Substitutions in a minibinder for TLD domain-containing protein 2-like

The starting design was a 74-residue minibinder that laid a strand, a helix and several loops against TLD domain-containing protein 2-like from ray-finned fish. All structures and binding outcomes here were computed, not measured.

Target sequence: MLRAMHYSPLVNHLNEAPVSDESSDEDDKECETCRSTGANENSSNSDLSAENTCRPPGISNEDSCEPILTGESKVLLGEQIKQISMHFPPRLTACTWTLEYSTMKHGTSLRTLYRSMHGLDCSTFMVIKDTDGQVFGAFCSSPLRVSDCFYGTGETFLFSFSPELQVFKWTSENSFFVKGNLDSFAFGGGRGIFGLWLDGDLYHGRSHTCDTFNNNILSKTEDFFVHVMEVWALK

Starting binder: QDYVEIHFLNIDWERFSLAALERQLAWARRALARREAGEPLGRDMMYSELTTDEVREIIRRLEAAIARKRRAAQ

This is the structural model for those sequences.
Amino acid sequence: MLRAMHYSPLVNHLNEAPVSDESSDEDDKECETCRSTGANENSSNSDLSAENTCRPPGISNEDSCEPILTGESKVLLGEQIKQISMHFPPRLTACTWTLEYSTMKHGTSLRTLYRSMHGLDCSTFMVIKDTDGQVFGAFCSSPLRVSDCFYGTGETFLFSFSPELQVFKWTSENSFFVKGNLDSFAFGGGRGIFGLWLDGDLYHGRSHTCDTFNNNILSKTEDFFVHVMEVWALK
Amino acid sequence: QDYVEIHFLNIDWERFSLAALERQLAWARRALARREAGEPLGRDMMYSELTTDEVREIIRRLEAAIARKRRAAQ
């Protein structure tokens, strides 16, 4: 039990979240968040073509900012992939996305999802398209797993594409990044509620504003129902 | 960014702002009231994995932290 206390000094910020100034020096690279305006990009006309369509590095920027996907996304368009990739930590620039779990391919079982994450040591990107067509999800620096503890890092964030991309980064108010239970899992906390929560059937979920990310409700309403959920390992 | 892994019962509440503590306490009290009324907590609540006695302990710790912060603000 006590070994779960790998606490970072960052929680200290929560006590002093200066009401009005601790100016976001936590900041992080706001530059990267601003660059994702829709340049021309290789999105295919829908989902199936996104896989393996990463163009070689080349003319567009000297660096290879384009991610490489080893599978197809049924949720994200190529432009969306490019936009959200700009918000990943810098060490994941030009990372490879490997599809580890999809409710369309592997069923709708949280236990199966946890098994697919077993043995991985990589960052995780989860994306959901709900039955109303809203697209949203979470990034975290580690695989999803069952734990009696909250775990993660301040690199964890929530996001939504309904209507435009919004990224909700760590507020430093608490460190409730990820919680994995046997029959549900969640990102973000505070006020006794989670920012993004999924039931073990991977069909019903909820989203609330939470103190960890100060996020909007990620779907149209607090309750949402998954049409497709994908979990990508980022390497 | 440092990795953290912390059990709900081991949180150092003294590091939270007064406003965050008050919000947390209100929710913990709602959870306790539902448990005492015999009503289940939804699995979408942060307290759902804790026993009733564990929720009472969190409430005691939150109240103590709030009281200390209010005195320090005098």

The binder's strand paired with the target through backbone hydrogen bonds, Val4 to target Gly152 and Ile6 to target Phe150. In the following loop, Ile11, Trp13 and Phe16 gathered around target Phe176. Arg23, Gln24 and Trp27 on the helix met target Arg191. In a later loop, Arg43 and Asp44 formed salt bridges, while Met46 nestled among target Phe150, Phe176, Ile193 and Phe194. This design was the first baseline, the best so far, on which each mutant was built.

1. Gln1Phe + Phe16Lys came out as probably far looser than the baseline. Binder Gln1 had touched target Gly154 and Glu155, and Phe16 had rested on target Asn174 and Phe176. The mutant could not be placed reliably. Losing an aromatic partner for target Phe176 may have contributed.

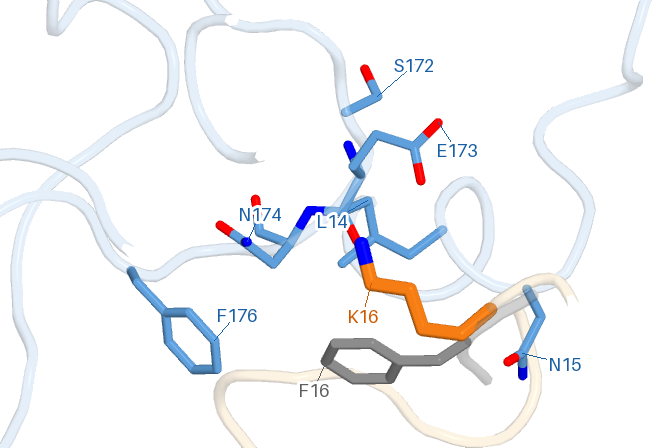
Phe16Lys overlaid on the baseline pose near target Asn174 and Phe176, with the old side chain gray, the new one orange and target residues blue. These views use one predicted model apiece and draw its polar contacts as dashes; the text follows the consensus of the predictions, so the two can differ.

2. Judged against the baseline, Ile6Asn + Glu49Gln greatly diminished predicted binding. Ile6 had paired with target Phe150, and loop residue Glu49 had touched target Asn181. No dependable pose emerged. Asparagine favors strands less than isoleucine does, so it may have unsettled the pairing.

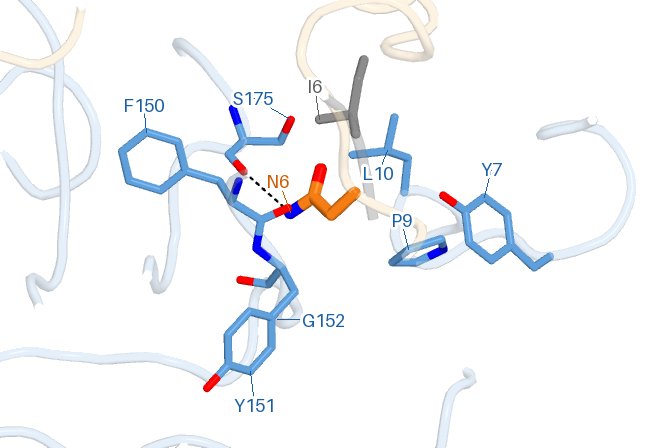
Ile6Asn beside target Phe150, Tyr151 and Gly152.

3. Predicted binding, given Tyr3Glu + Glu5Gln, dropped. Glu3 formed a salt bridge with target Arg145, but position 5 lost its own and only grazed the surface. The binder shifted, giving up contact with target Thr153 and Gly154. Relocating the charge apparently did not make up for the lost packing.

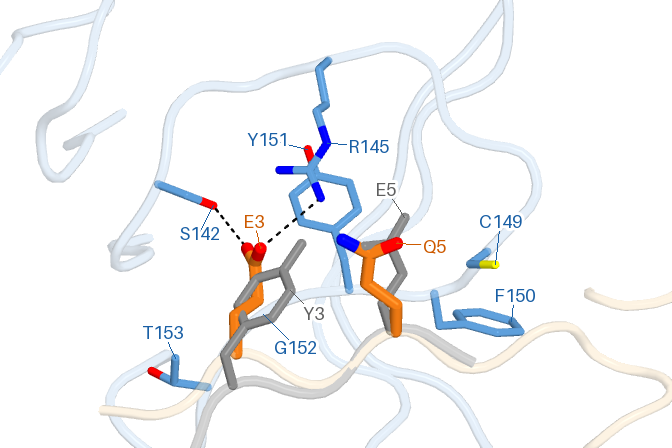
Tyr3Glu + Glu5Gln with target Ser142, Arg145 and Tyr151.

4. With Asp44Ile + Glu49Ala introduced, binding was expected to weaken sharply. Asp44 had lain against target Trp197 and formed a salt bridge with target Arg206. Both loop substitutions replaced acids with aliphatic groups, but without a trustworthy pose, their contacts offered no explanation.

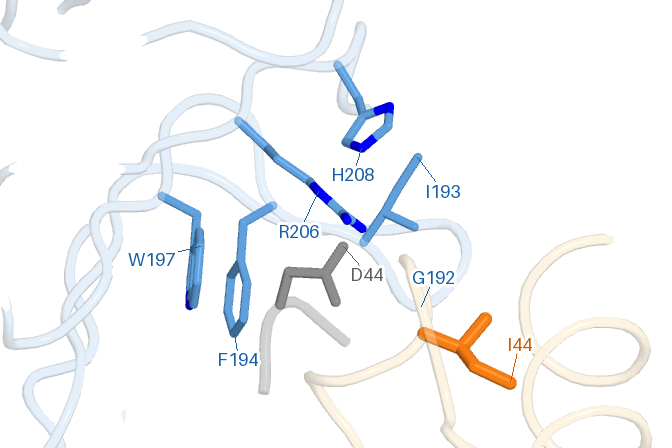
Asp44Ile overlaid on the baseline pose near target Trp197 and Arg206.

5. Next came Arg15Ser + Asp44Leu, predicted to be a much looser binder. Loop residue Arg15 had touched target Asn15, and no convincing placement was found for the mutant. Leucine may have surrendered the salt bridge to target Arg206 without supplying enough in return.

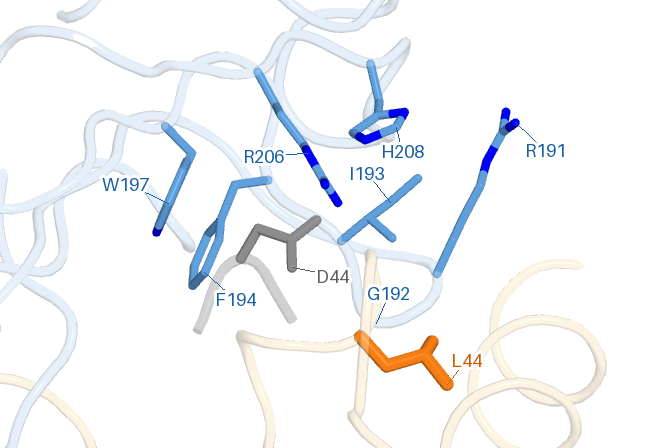
Asp44Leu overlaid on the baseline pose near target Ile193, Trp197 and Arg206.

6. According to the model, Val4Gln + Ser17Tyr greatly decreased binding. Val4 had paired with target Gly152 and leaned on target Phe177, while loop residue Ser17 only brushed target Glu173. The pose became uncertain, perhaps from losing a strand-favoring valine or from adding a bulky tyrosine.

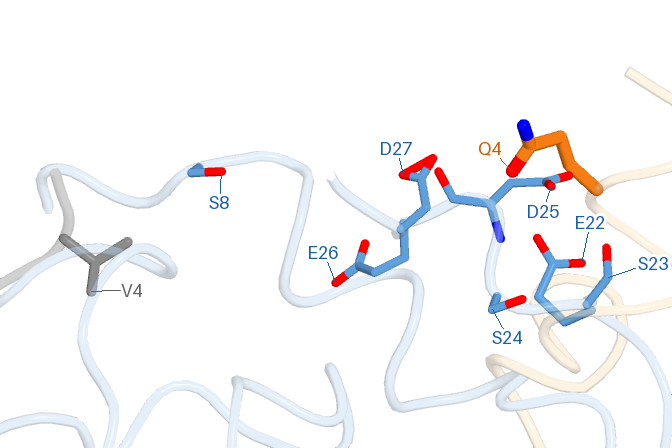
Val4Gln overlaid on the baseline pose, with target Ser8 and Glu22 through Asp27.

7. Glu5Leu + Ile6Val registered as probably far looser in the prediction. Leucine could not reproduce Glu5's salt bridge to target Arg145, and valine shortened the neighboring strand side chain. Either change could explain why the binder found no clear placement.

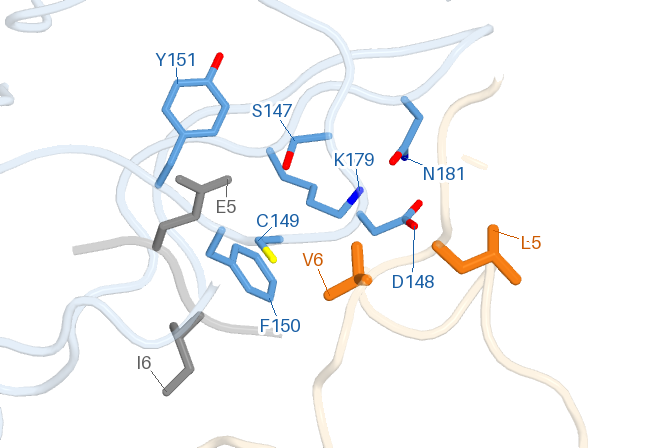
Glu5Leu + Ile6Val overlaid on the baseline pose near target Cys149, Phe150 and Tyr151.

8. Compared with the baseline, Phe8Leu + Arg43Lys improved predicted binding, and both were carried forward. Leu8, just past the strand, kept the contact with target Phe150. Lys43 retained salt bridges to target Asp183 and Asp199 and a backbone hydrogen bond to target Trp197, and now also packed against that tryptophan. This may have helped, though neither substitution was tested alone.

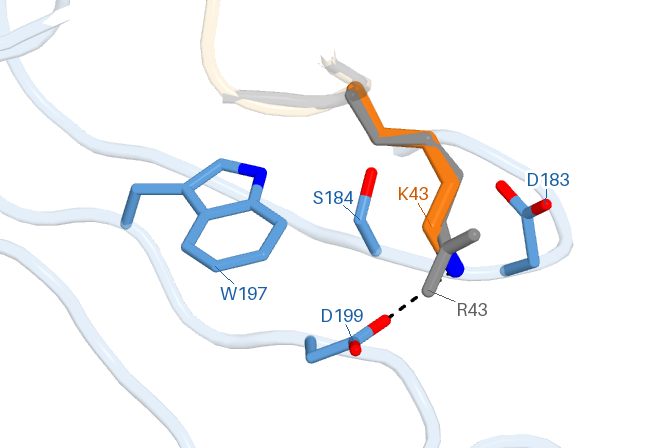
Arg43Lys among target Asp183, Trp197 and Asp199.

9. Modelled binding with Glu5Arg + Ile6Val fell far below the new baseline. No reliable pose remained. Arginine put a positive charge where Glu5 had paired with target Arg145, making repulsion plausible, although Ile6Val again shared the suspicion.

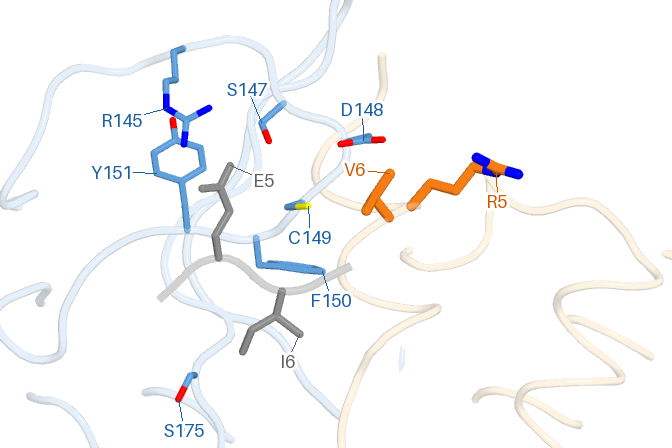
Glu5Arg + Ile6Val overlaid on the baseline pose near target Arg145 and Phe150.

10. Once Ala20Lys + Glu49Lys went in, predicted binding weakened severely. Helix residue Ala20 had scarcely reached target Glu173, and Glu49 had rested on target Asn181. Those modest contacts did not explain the loss, and the mutant's pose was too uncertain to interpret.

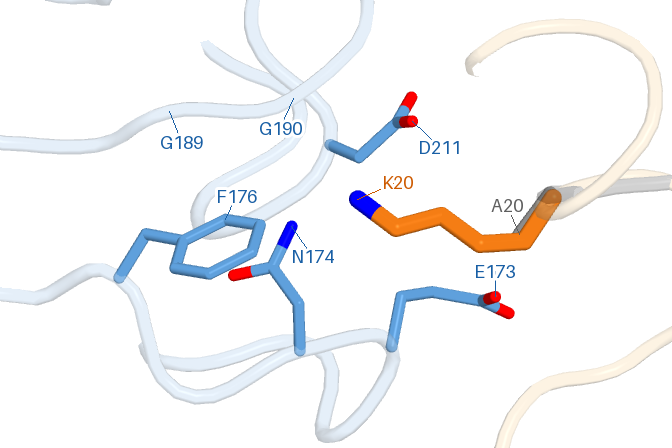
Ala20Lys overlaid on the baseline pose near target Glu173 and Asn174.

11. The next mutant, Tyr3Pro + Glu49Asp, was a looser binder by prediction. Tyr3, just before the strand, had hydrogen-bonded to target Arg145 and covered target Tyr151 through Thr153. Proline only skimmed that patch, and Asp49 hardly reached target Asn181. Both replacements seemed too short for the original contacts.

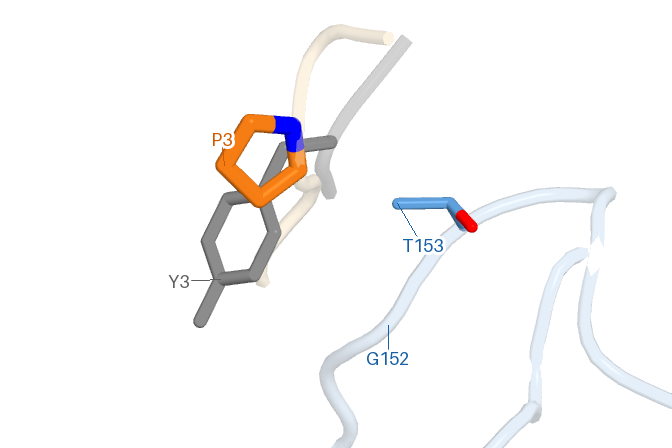
Tyr3Pro near target Gly152 and Thr153, with the old binder laid onto the new pose.

12. In the model, Phe16Ile + Ser17Asp decreased binding. Neither new loop residue held a steady contact, so position 16 no longer lay against target Asn174 and Phe176. The binder shifted, losing Gln24's hydrogen bond to target Arg191 and Trp27's packing on target Ile193. The phenylalanine ring may have helped seat the helix.

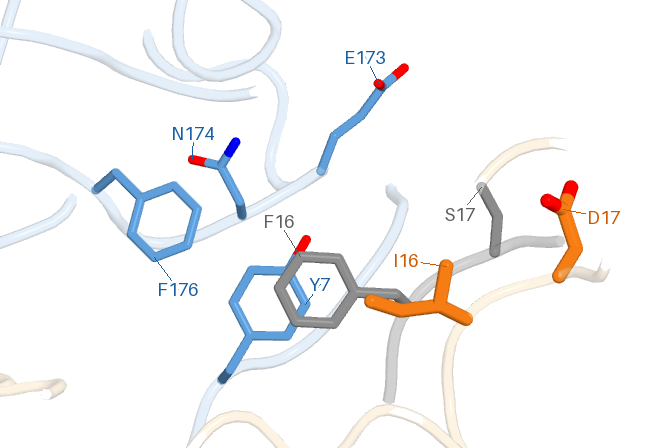
Phe16Ile + Ser17Asp with target Glu173, Asn174 and Phe176.

13. His7Tyr + Asp44Asn was flagged by the prediction as probably looser. Tyr7 kept histidine's contact with target Asp148 and added target Cys149, while Ile6 reached target Phe176 in a shifted pose. Asn44 still touched target Trp197 and Arg206 but lacked the salt bridge, a loss the added contacts apparently did not repay.

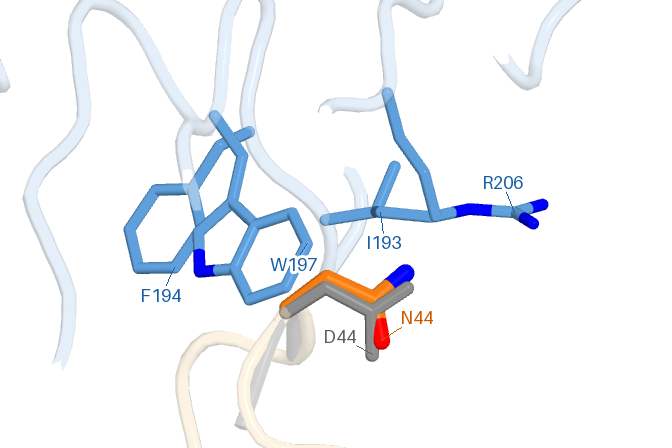
Asp44Asn near target Trp197 and Arg206, with the old binder laid onto the new pose.

14. Set against the baseline, Ile6Gly + His7Leu greatly reduced computed binding. The original residues had met target Phe150 and Asp148, respectively, and the mutant had no well-defined pose. Flexible glycine may have frayed the end of the binder's strand.

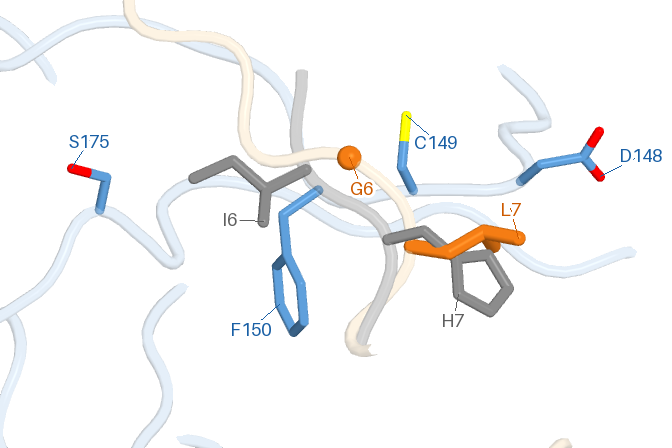
Ile6Gly + His7Leu beside target Asp148, Cys149 and Phe150.

15. Expected binding, given Glu5Pro + Glu49Lys, dropped steeply. The mutant could not be positioned with confidence. Proline removed the charge that paired with target Arg145 and probably distorted the strand, while the charge reversal near target Asn181 may also have mattered.

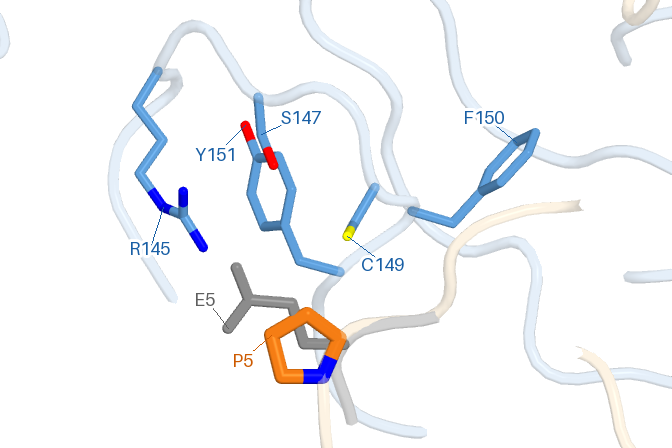
Glu5Pro overlaid on the baseline pose near target Arg145 and Cys149.

16. When Ile11Val + Asp44Trp was introduced, predicted binding improved, and the mutant became the baseline. Val11 stayed on target Phe176, where binder Trp13 regained its contact. Trp44 gave up the salt bridge but still lay against target Trp197 and Arg206, adding packing on target Ile193 and a backbone hydrogen bond with target Phe194. A broad aromatic ring may suit this patch better than isoleucine, leucine or asparagine, though each came with a second substitution.

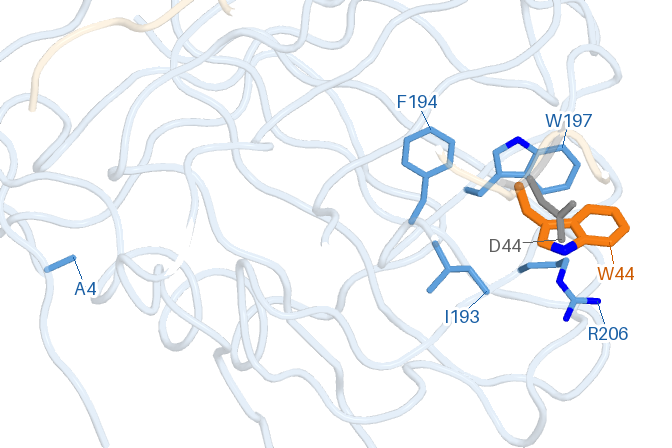
Asp44Trp among target Ile193, Phe194, Trp197 and Arg206.

17. According to the model, Ser17Asp + Arg23Lys left binding about the same, and it was not kept. Asp17 made no lasting contact. Lys23 remained beside target Arg191 but lost the salt bridge to target Asp211, suggesting that bridge was dispensable. Gln24 gained packing on target Arg191, while Trp44 slipped off target Ile193.

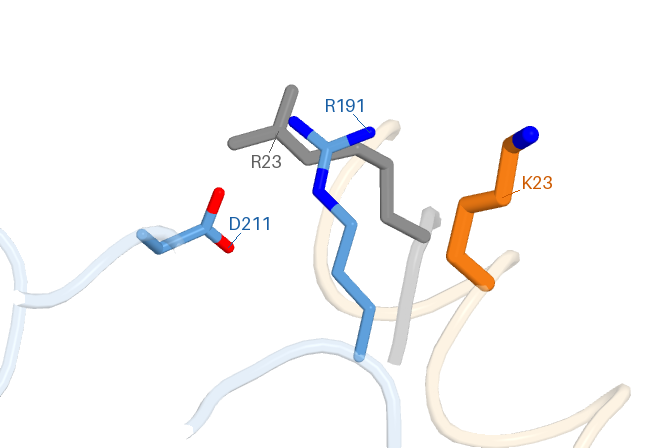
Arg23Lys with target Arg191 and Asp211.

The best design carried Phe8Leu + Ile11Val + Arg43Lys + Asp44Trp. It was predicted to bind far better than the start, with a confidently modelled interface.

Final binder: QDYVEIHLLNVDWERFSLAALERQLAWARRALARREAGEPLGKWMMYSELTTDEVREIIRRLEAAIARKRRAAQ

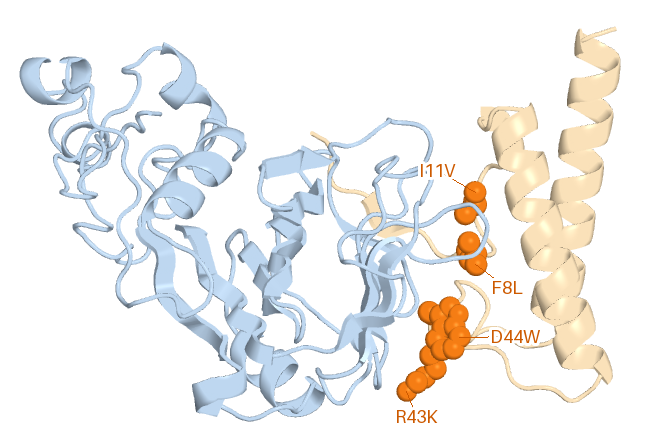
The final complex, with the target pale blue, the binder pale orange and side chains that differ from the start as orange spheres.

For this target, the predictions favored an intact binder strand along target Phe150 to Gly152, with Val4 and Ile6 for pairing, an acid at position 5 for target Arg145, and Tyr3 alongside. Around target Phe150 and Phe176, they favored hydrophobic side chains: the smaller Leu8 and Val11 served, together with aromatic Trp13 and Phe16. In the later loop, they favored a positive charge at position 43 and tryptophan at 44. Binder Trp27 and Met46 made broad contacts but were never varied, while position 23 tolerated lysine.

The predictions disfavored proline, glycine or amide side chains in the strand, loss of the ring at position 3 or 16, and isoleucine, leucine or asparagine at 44. Every mutant that replaced Glu49 also fared worse, for reasons its contacts left unclear. Because all substitutions came in pairs, each preference at a single position remains an inference.